# Nanobody mutations against ribosomal protein uL24

A histidine flanked by a proline and a cysteine marks a short loop in the target, the large ribosomal subunit protein uL24 from Bacteria candidate phyla. The binder was a nanobody of 113 residues. Every structure and binding outcome described here was computed, and none was measured.

Target sequence: MIKKGDKVKMLSGKDRGKTGKVSSVLSKADRTRVIVEGLNKVKKHQRPRKQGQKGQIIEVERAVDVSCVQLICPHCGKSTRIGHKIEGKVKARICKKCRAEIV

Starting nanobody: QVQLQESGGGLVQPGGSLRLSCAASGTGAFSYGVGWYRQAPGKERELVASIVYSGSTYYAESVEGRFTISRDNVKNTLYLQMNSLKPEDTAMYYCRDFWYDSWGQGTQVTVSS

Predicted complex (target, then binder):
């Protein structure tokens, strides 16, 4: 599972191959999406906030499905899938390439 | 972007010790994960040791128990204490910041009798 603060690599889309920091994790039902800082931006027409002001086009970061990113392990620096280790009530993340525990 | 400068390499006899340093300049250095790599002539560059911000460490099997990675947050410097050096430890040693994918220029360690 990807957490806020992780460095991730984009696996698909217009930013494929780029890396960035996870700023938000959005979980609903059985679907998890993430927002990666500076990546997966879309243009949005922002309506005027007061009558008489002009609208503007801004860029906002759009969430991507968690399956579209891969963790950069802080211990080995490689893009990796995440394993899990359950010890009692604690679920730890394990790098599948170097097998280090990822906090 | 960060800049990394290694130092502390040299010639040492088998069984000896060296302490490598990697000085970082730039905002956010060592904030995610950082490690020491080495490359012997004709071989691929390999990860030797790494440390994450929380202080958790990783060591390659070939150096575990002999090498210790540490850092000084005041000096913004990464260290590798190398004890019980063997001829097979001879290599160019590099530090790498895993957030920026930055490398230093390397420092040579030569272990020979």

Residues are numbered sequentially along each chain, not by an antibody scheme. All mutations were in the nanobody, and each round was compared with the reference, the best design up to that point. The first reference was the starting nanobody, which could not be placed reliably on the target.

## Thr57→Ser

Thr57→Ser left predicted binding essentially unchanged. Removing a methyl group from this CDR2 residue produced no dependable binding mode, and threonine was retained.

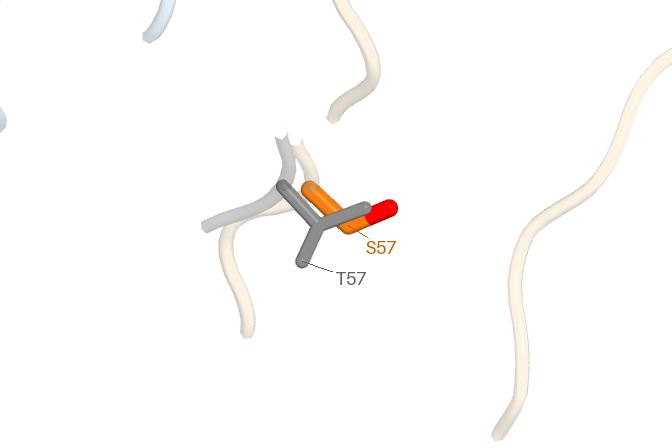
Thr57→Ser, with no target residue near enough to draw; close-ups show old side chains in gray, new ones in orange and target residues in blue. Throughout, dashed lines are the polar contacts of just the one model drawn; a bond that most other predictions lack is treated as absent in the text.

## Gly33→Ser/Arg96→Tyr

The pair Gly33→Ser/Arg96→Tyr underperformed in silico. It added a side chain in CDR1 and replaced a positive charge in CDR3 with a ring. The complex remained uncertain, and neither mutation could be blamed individually.

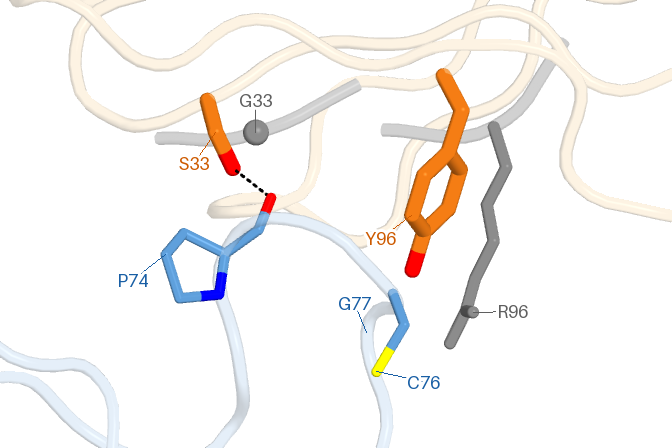
Gly33→Ser/Arg96→Tyr with target Pro74, Cys76 and Gly77.

## Tyr32→Ile/Phe98→Gln

Tyr32→Ile/Phe98→Gln was inferior by the score. CDR1 and CDR3 each lost an aromatic ring, but without a reliable placement the decline could not be traced to particular contacts.

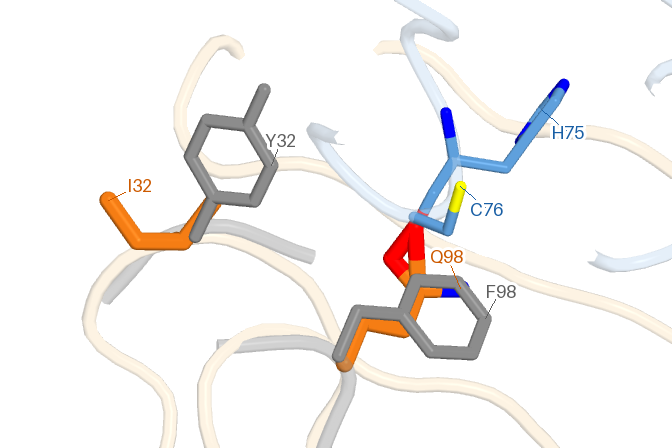
Tyr32→Ile/Phe98→Gln with target His75 and Cys76, the old binder laid onto the new pose.

## Ser50→Met

Ser50→Met was predicted to diminish binding. A long, nonpolar side chain replaced a small hydroxyl-bearing one in CDR2, and the interface stayed unresolved.

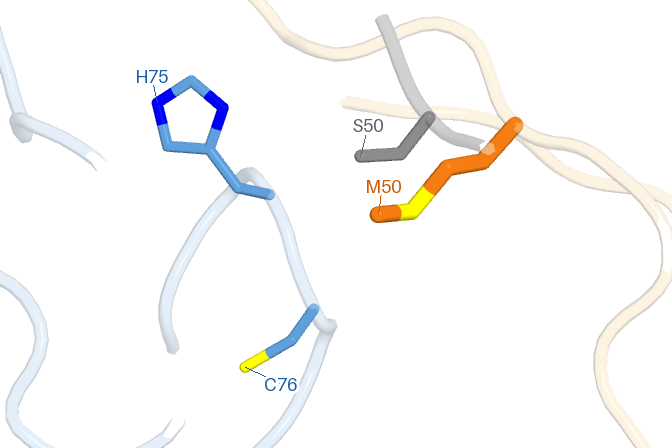
Ser50→Met with target His75 and Cys76.

## Ser50→Thr

The more conservative Ser50→Thr also underperformed in silico. Threonine kept the hydroxyl and added only a methyl group, perhaps indicating little spare room, although there were no trustworthy contacts to confirm this.

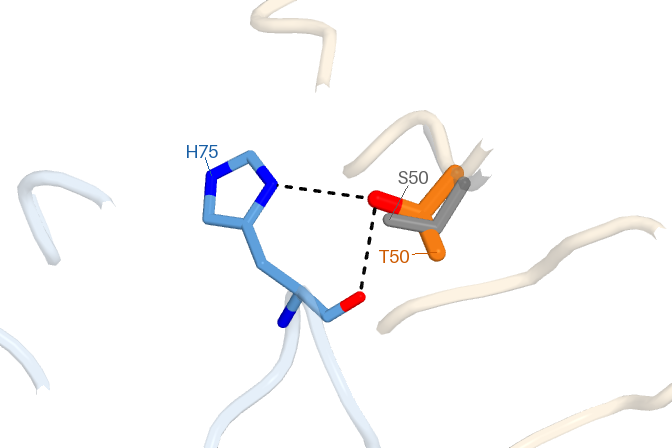
Ser50→Thr with target His75.

## Arg96→Asn

With Arg96→Asn, predicted binding was reduced. A shorter, neutral, polar residue at the base of CDR3 did not settle the complex, so the start remained the reference.

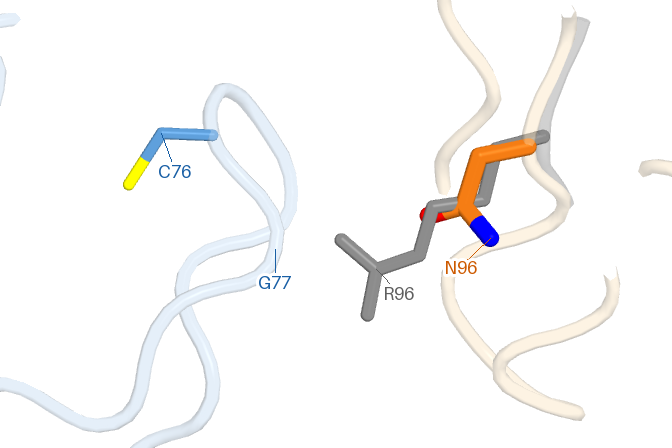
Arg96→Asn with target Cys76 and Gly77.

## Val52→Ile

Val52→Ile was superior by the score and became the reference. The nanobody now had a credible placement, with Ile52 of CDR2 resting against target Pro74 and His75. One extra carbon plausibly allowed this branched, nonpolar side chain to fit more closely against the two rings.

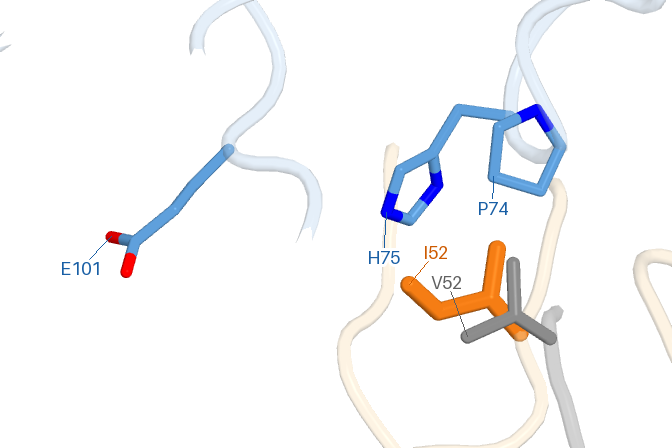
Val52→Ile with target Pro74, His75 and Glu101.

## Tyr32→Val/Tyr53→Arg

Predicted binding fell sharply with Tyr32→Val/Tyr53→Arg, which was discarded. In the reference, Tyr32 lay against target Asp6, Lys7 and Pro74 and hydrogen-bonded to the backbone of Lys7 and Ile72. Tyr53, in CDR2, contacted target Pro74 and Val103 and bonded to the latter's backbone. The variant had no dependable binding mode, presumably because it lacked these rings and hydroxyls, though the two mutations could not be separated here.

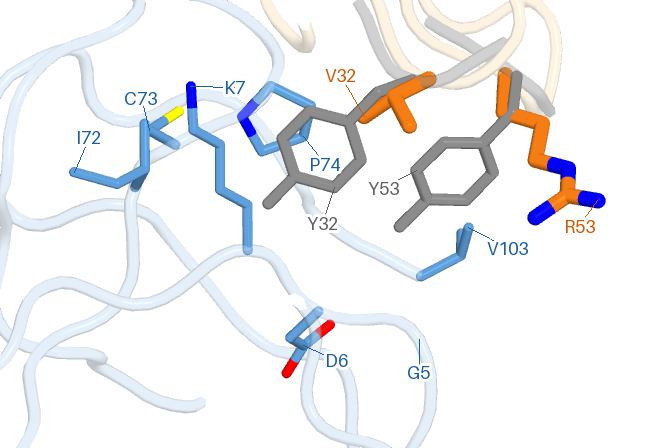
Tyr32→Val/Tyr53→Arg laid onto the earlier pose, with target residues including Asp6, Lys7, Pro74 and Val103.

## Thr57→Leu/Tyr58→His

Thr57→Leu/Tyr58→His outperformed the reference in silico, and both CDR2 mutations were carried forward. Leu57 only grazed target His75, as threonine had. His58 preserved the tyrosine's contact with His75 and also reached target Ala100, while nanobody Tyr53 and Ser54 stopped packing against target Val103. The smaller ring may have fitted better between His75 and Ala100, but neither mutation was tested alone.

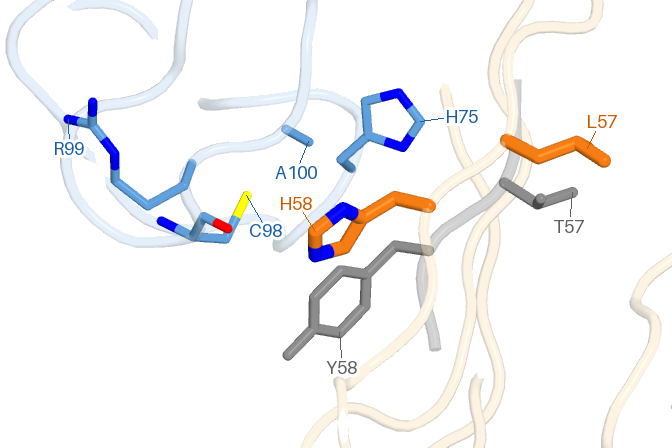
Thr57→Leu/Tyr58→His with target His75, Cys98, Arg99 and Ala100.

## Tyr53→Ser

Tyr53→Ser was inferior by the score. The tyrosine had leaned on target Pro74, whereas serine made no lasting contact. Aromatic rings pack well against proline, and a hydroxyl on so short a side chain was apparently no substitute.

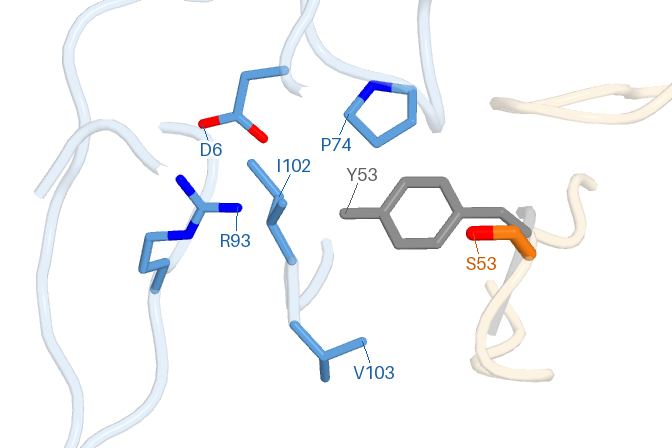
Tyr53→Ser with target residues including Pro74, Ile102 and Val103.

## Tyr32→Met

Tyr32→Met was predicted to diminish binding greatly. Tyrosine had bridged target Asp6, Lys7 and Pro74 while bonding to the backbone of Lys7 and Ile72; with methionine, the placement became unreliable. A flexible, nonpolar chain probably could not replace a rigid ring with a polar tip.

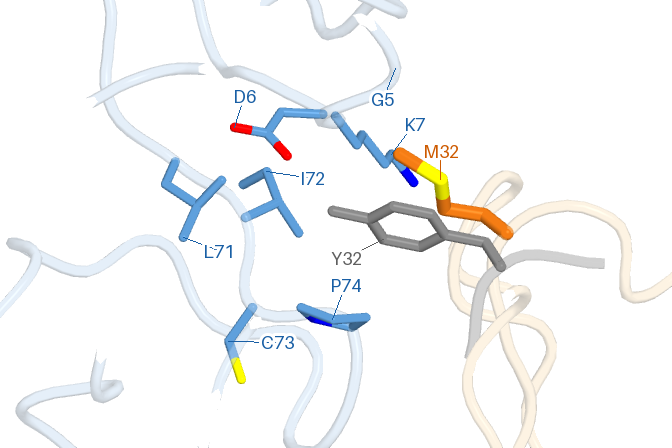
Tyr32→Met with target residues including Asp6, Lys7, Ile72 and Pro74.

## Leu57→Ile

Leu57→Ile made no appreciable difference to predicted binding, and leucine stayed. Both isomers merely brushed target His75. Like the earlier serine substitution, this suggested a tolerant position at the edge of the interface.

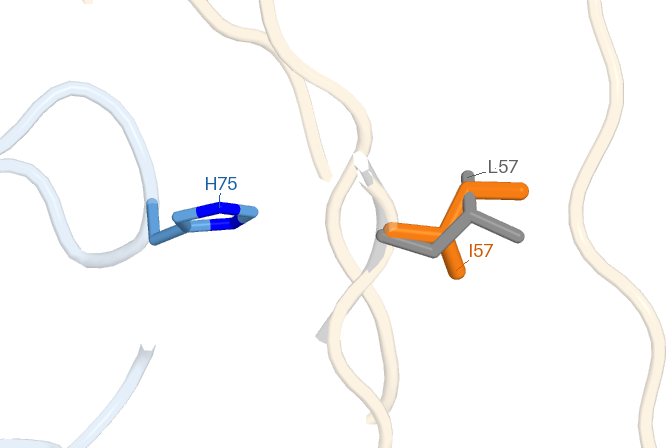
Leu57→Ile with target His75.

## Gly33→Tyr

Gly33→Tyr underperformed by a wide margin in silico. Glycine had made only glancing contact with target Pro74, and the variant could not be positioned with confidence. A bulky side chain may have crowded the proline or disturbed the neighboring nanobody Tyr32.

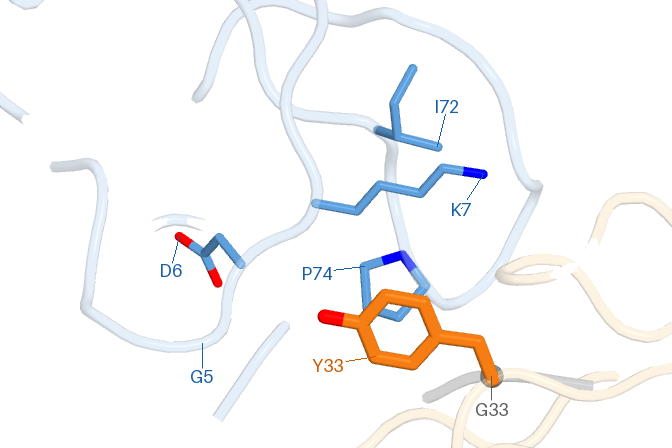
Gly33→Tyr laid onto the earlier pose, with target residues including Lys7, Ile72 and Pro74.

## Tyr53→Arg

Made on its own, Tyr53→Arg reduced predicted binding. The reference's ring contact with target Pro74 gave way to an uncertain complex. Since neither small serine nor long, charged arginine matched tyrosine, the aromatic face seemed to be what this position contributed.

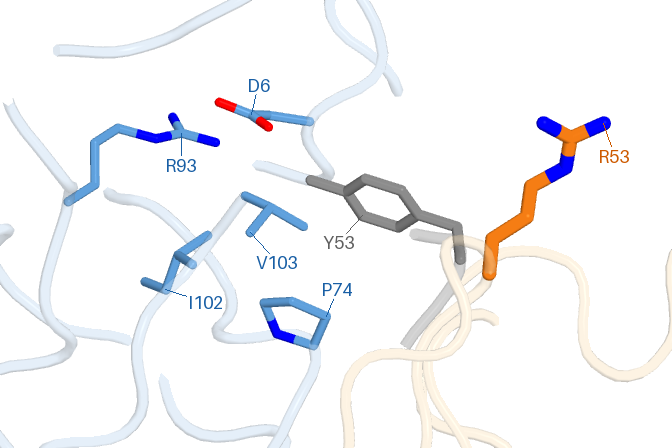
Tyr53→Arg with target residues including Asp6, Pro74 and Arg93.

## Ser50→Ala

Ser50→Ala was far inferior by the score. Serine had nestled against target His75, hydrogen-bonding to both its backbone and its side chain. Alanine lacks the hydroxyl, and the variant had no reliable binding mode. Together with the earlier methionine and threonine results, this implied a need for both a hydroxyl and small size.

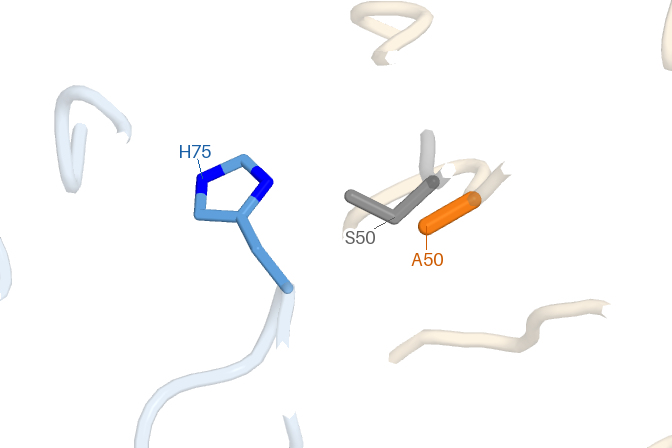
Ser50→Ala with target His75.

## Arg96→Val

Arg96→Val was predicted to boost binding substantially and became the reference. Arginine had only skimmed target Cys76 and Gly77, and valine made no persistent contact. Elsewhere, nanobody Ser54 gained a hydrogen bond to the backbone of target Val103, and nanobody Phe98 lost contact with target Pro74.

These contacts did not readily explain so large a gain. Charge removal alone seemed insufficient, since asparagine had fared worse, as had tyrosine in a double mutant, albeit both in the starting background. A compact, nonpolar, β-branched residue may have supported the base of CDR3 and let the nanobody seat more closely.

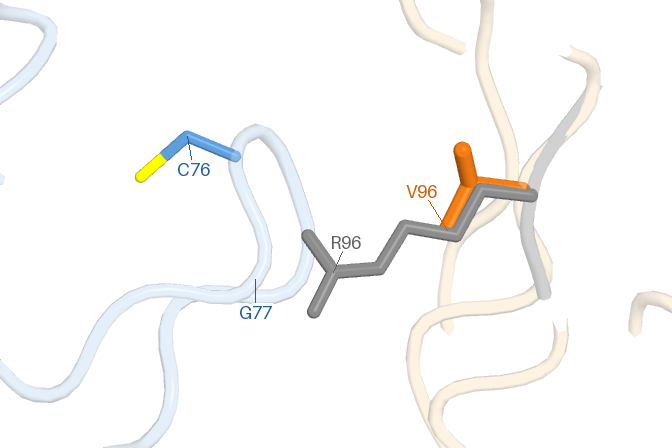
Arg96→Val with target Cys76 and Gly77.

## Tyr32→Phe

Predicted binding was greatly reduced by Tyr32→Phe, and tyrosine was kept. Phenylalanine still met target Lys7 and Pro74 and picked up Cys73, but lost Asp6 and the hydrogen bonds to the backbone of Lys7 and Ile72. The bond from nanobody Ser54 to target Val103 also disappeared. New packing of nanobody Tyr53 against Val103, and of His58 against target Cys98, did not compensate. As only the hydroxyl had been removed, its bonds were probably central to the role of Tyr32.

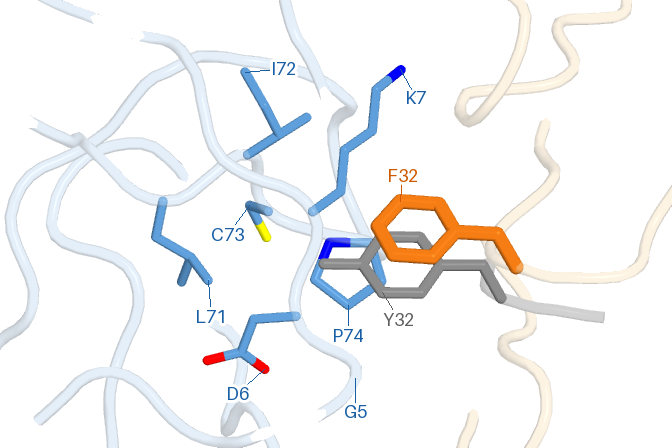
Tyr32→Phe with target residues including Asp6, Lys7, Ile72, Cys73 and Pro74.

## The resulting design

The best design carried Val52→Ile/Thr57→Leu/Tyr58→His/Arg96→Val. It far outperformed the start in silico, and its interface was predicted with confidence.

Final nanobody: QVQLQESGGGLVQPGGSLRLSCAASGTGAFSYGVGWYRQAPGKERELVASIIYSGSLHYAESVEGRFTISRDNVKNTLYLQMNSLKPEDTAMYYCVDFWYDSWGQGTQVTVSS

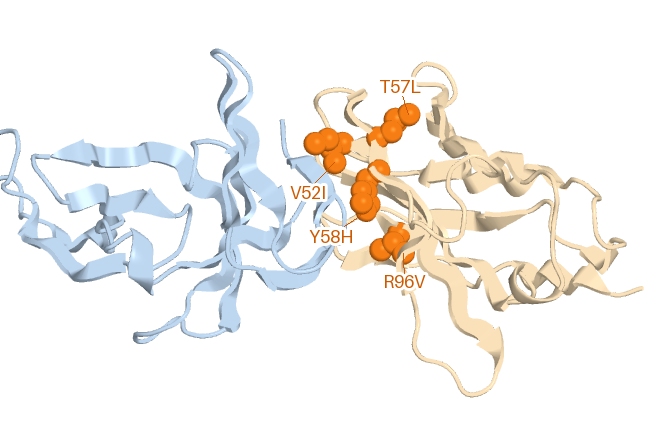
The final complex, with the target in pale blue, the nanobody in pale orange and side chains that differ from the start as orange spheres.

## What the predictions favor

The predictions favor a binder that surrounds the target's Pro74–His75–Cys76 loop and hydrogen-bonds to nearby backbone. The clearest requirements were two nanobody hydroxyls: Tyr32, reaching the backbone of target Lys7 and Ile72, and the small Ser50, engaging His75. Around them, the models preferred isoleucine at 52, against target Pro74, His75 and Ile102, and an aromatic ring at 53, against Pro74. Valine was favored at 96 despite making no steady contact, while position 57 appeared permissive.

Other contacts in the final model were not tested in isolation. Nanobody His58 lay against target His75 and Ala100 and bonded to the backbone of Cys98, and Ser54 bonded to that of Val103. In CDR3, Phe98 covered target His75, Cys76 and Gly77, Trp99 lay against Lys7 and Lys21, and both hydrogen-bonded to Lys7 through their own backbones. From the framework, Leu47 touched target Cys76 and Tyr37 bonded to its backbone.

The predictions argue against removing the hydroxyl at 32 or 50, enlarging Ser50, adding bulk at Gly33, giving up the ring at 53, or placing arginine or asparagine at 96.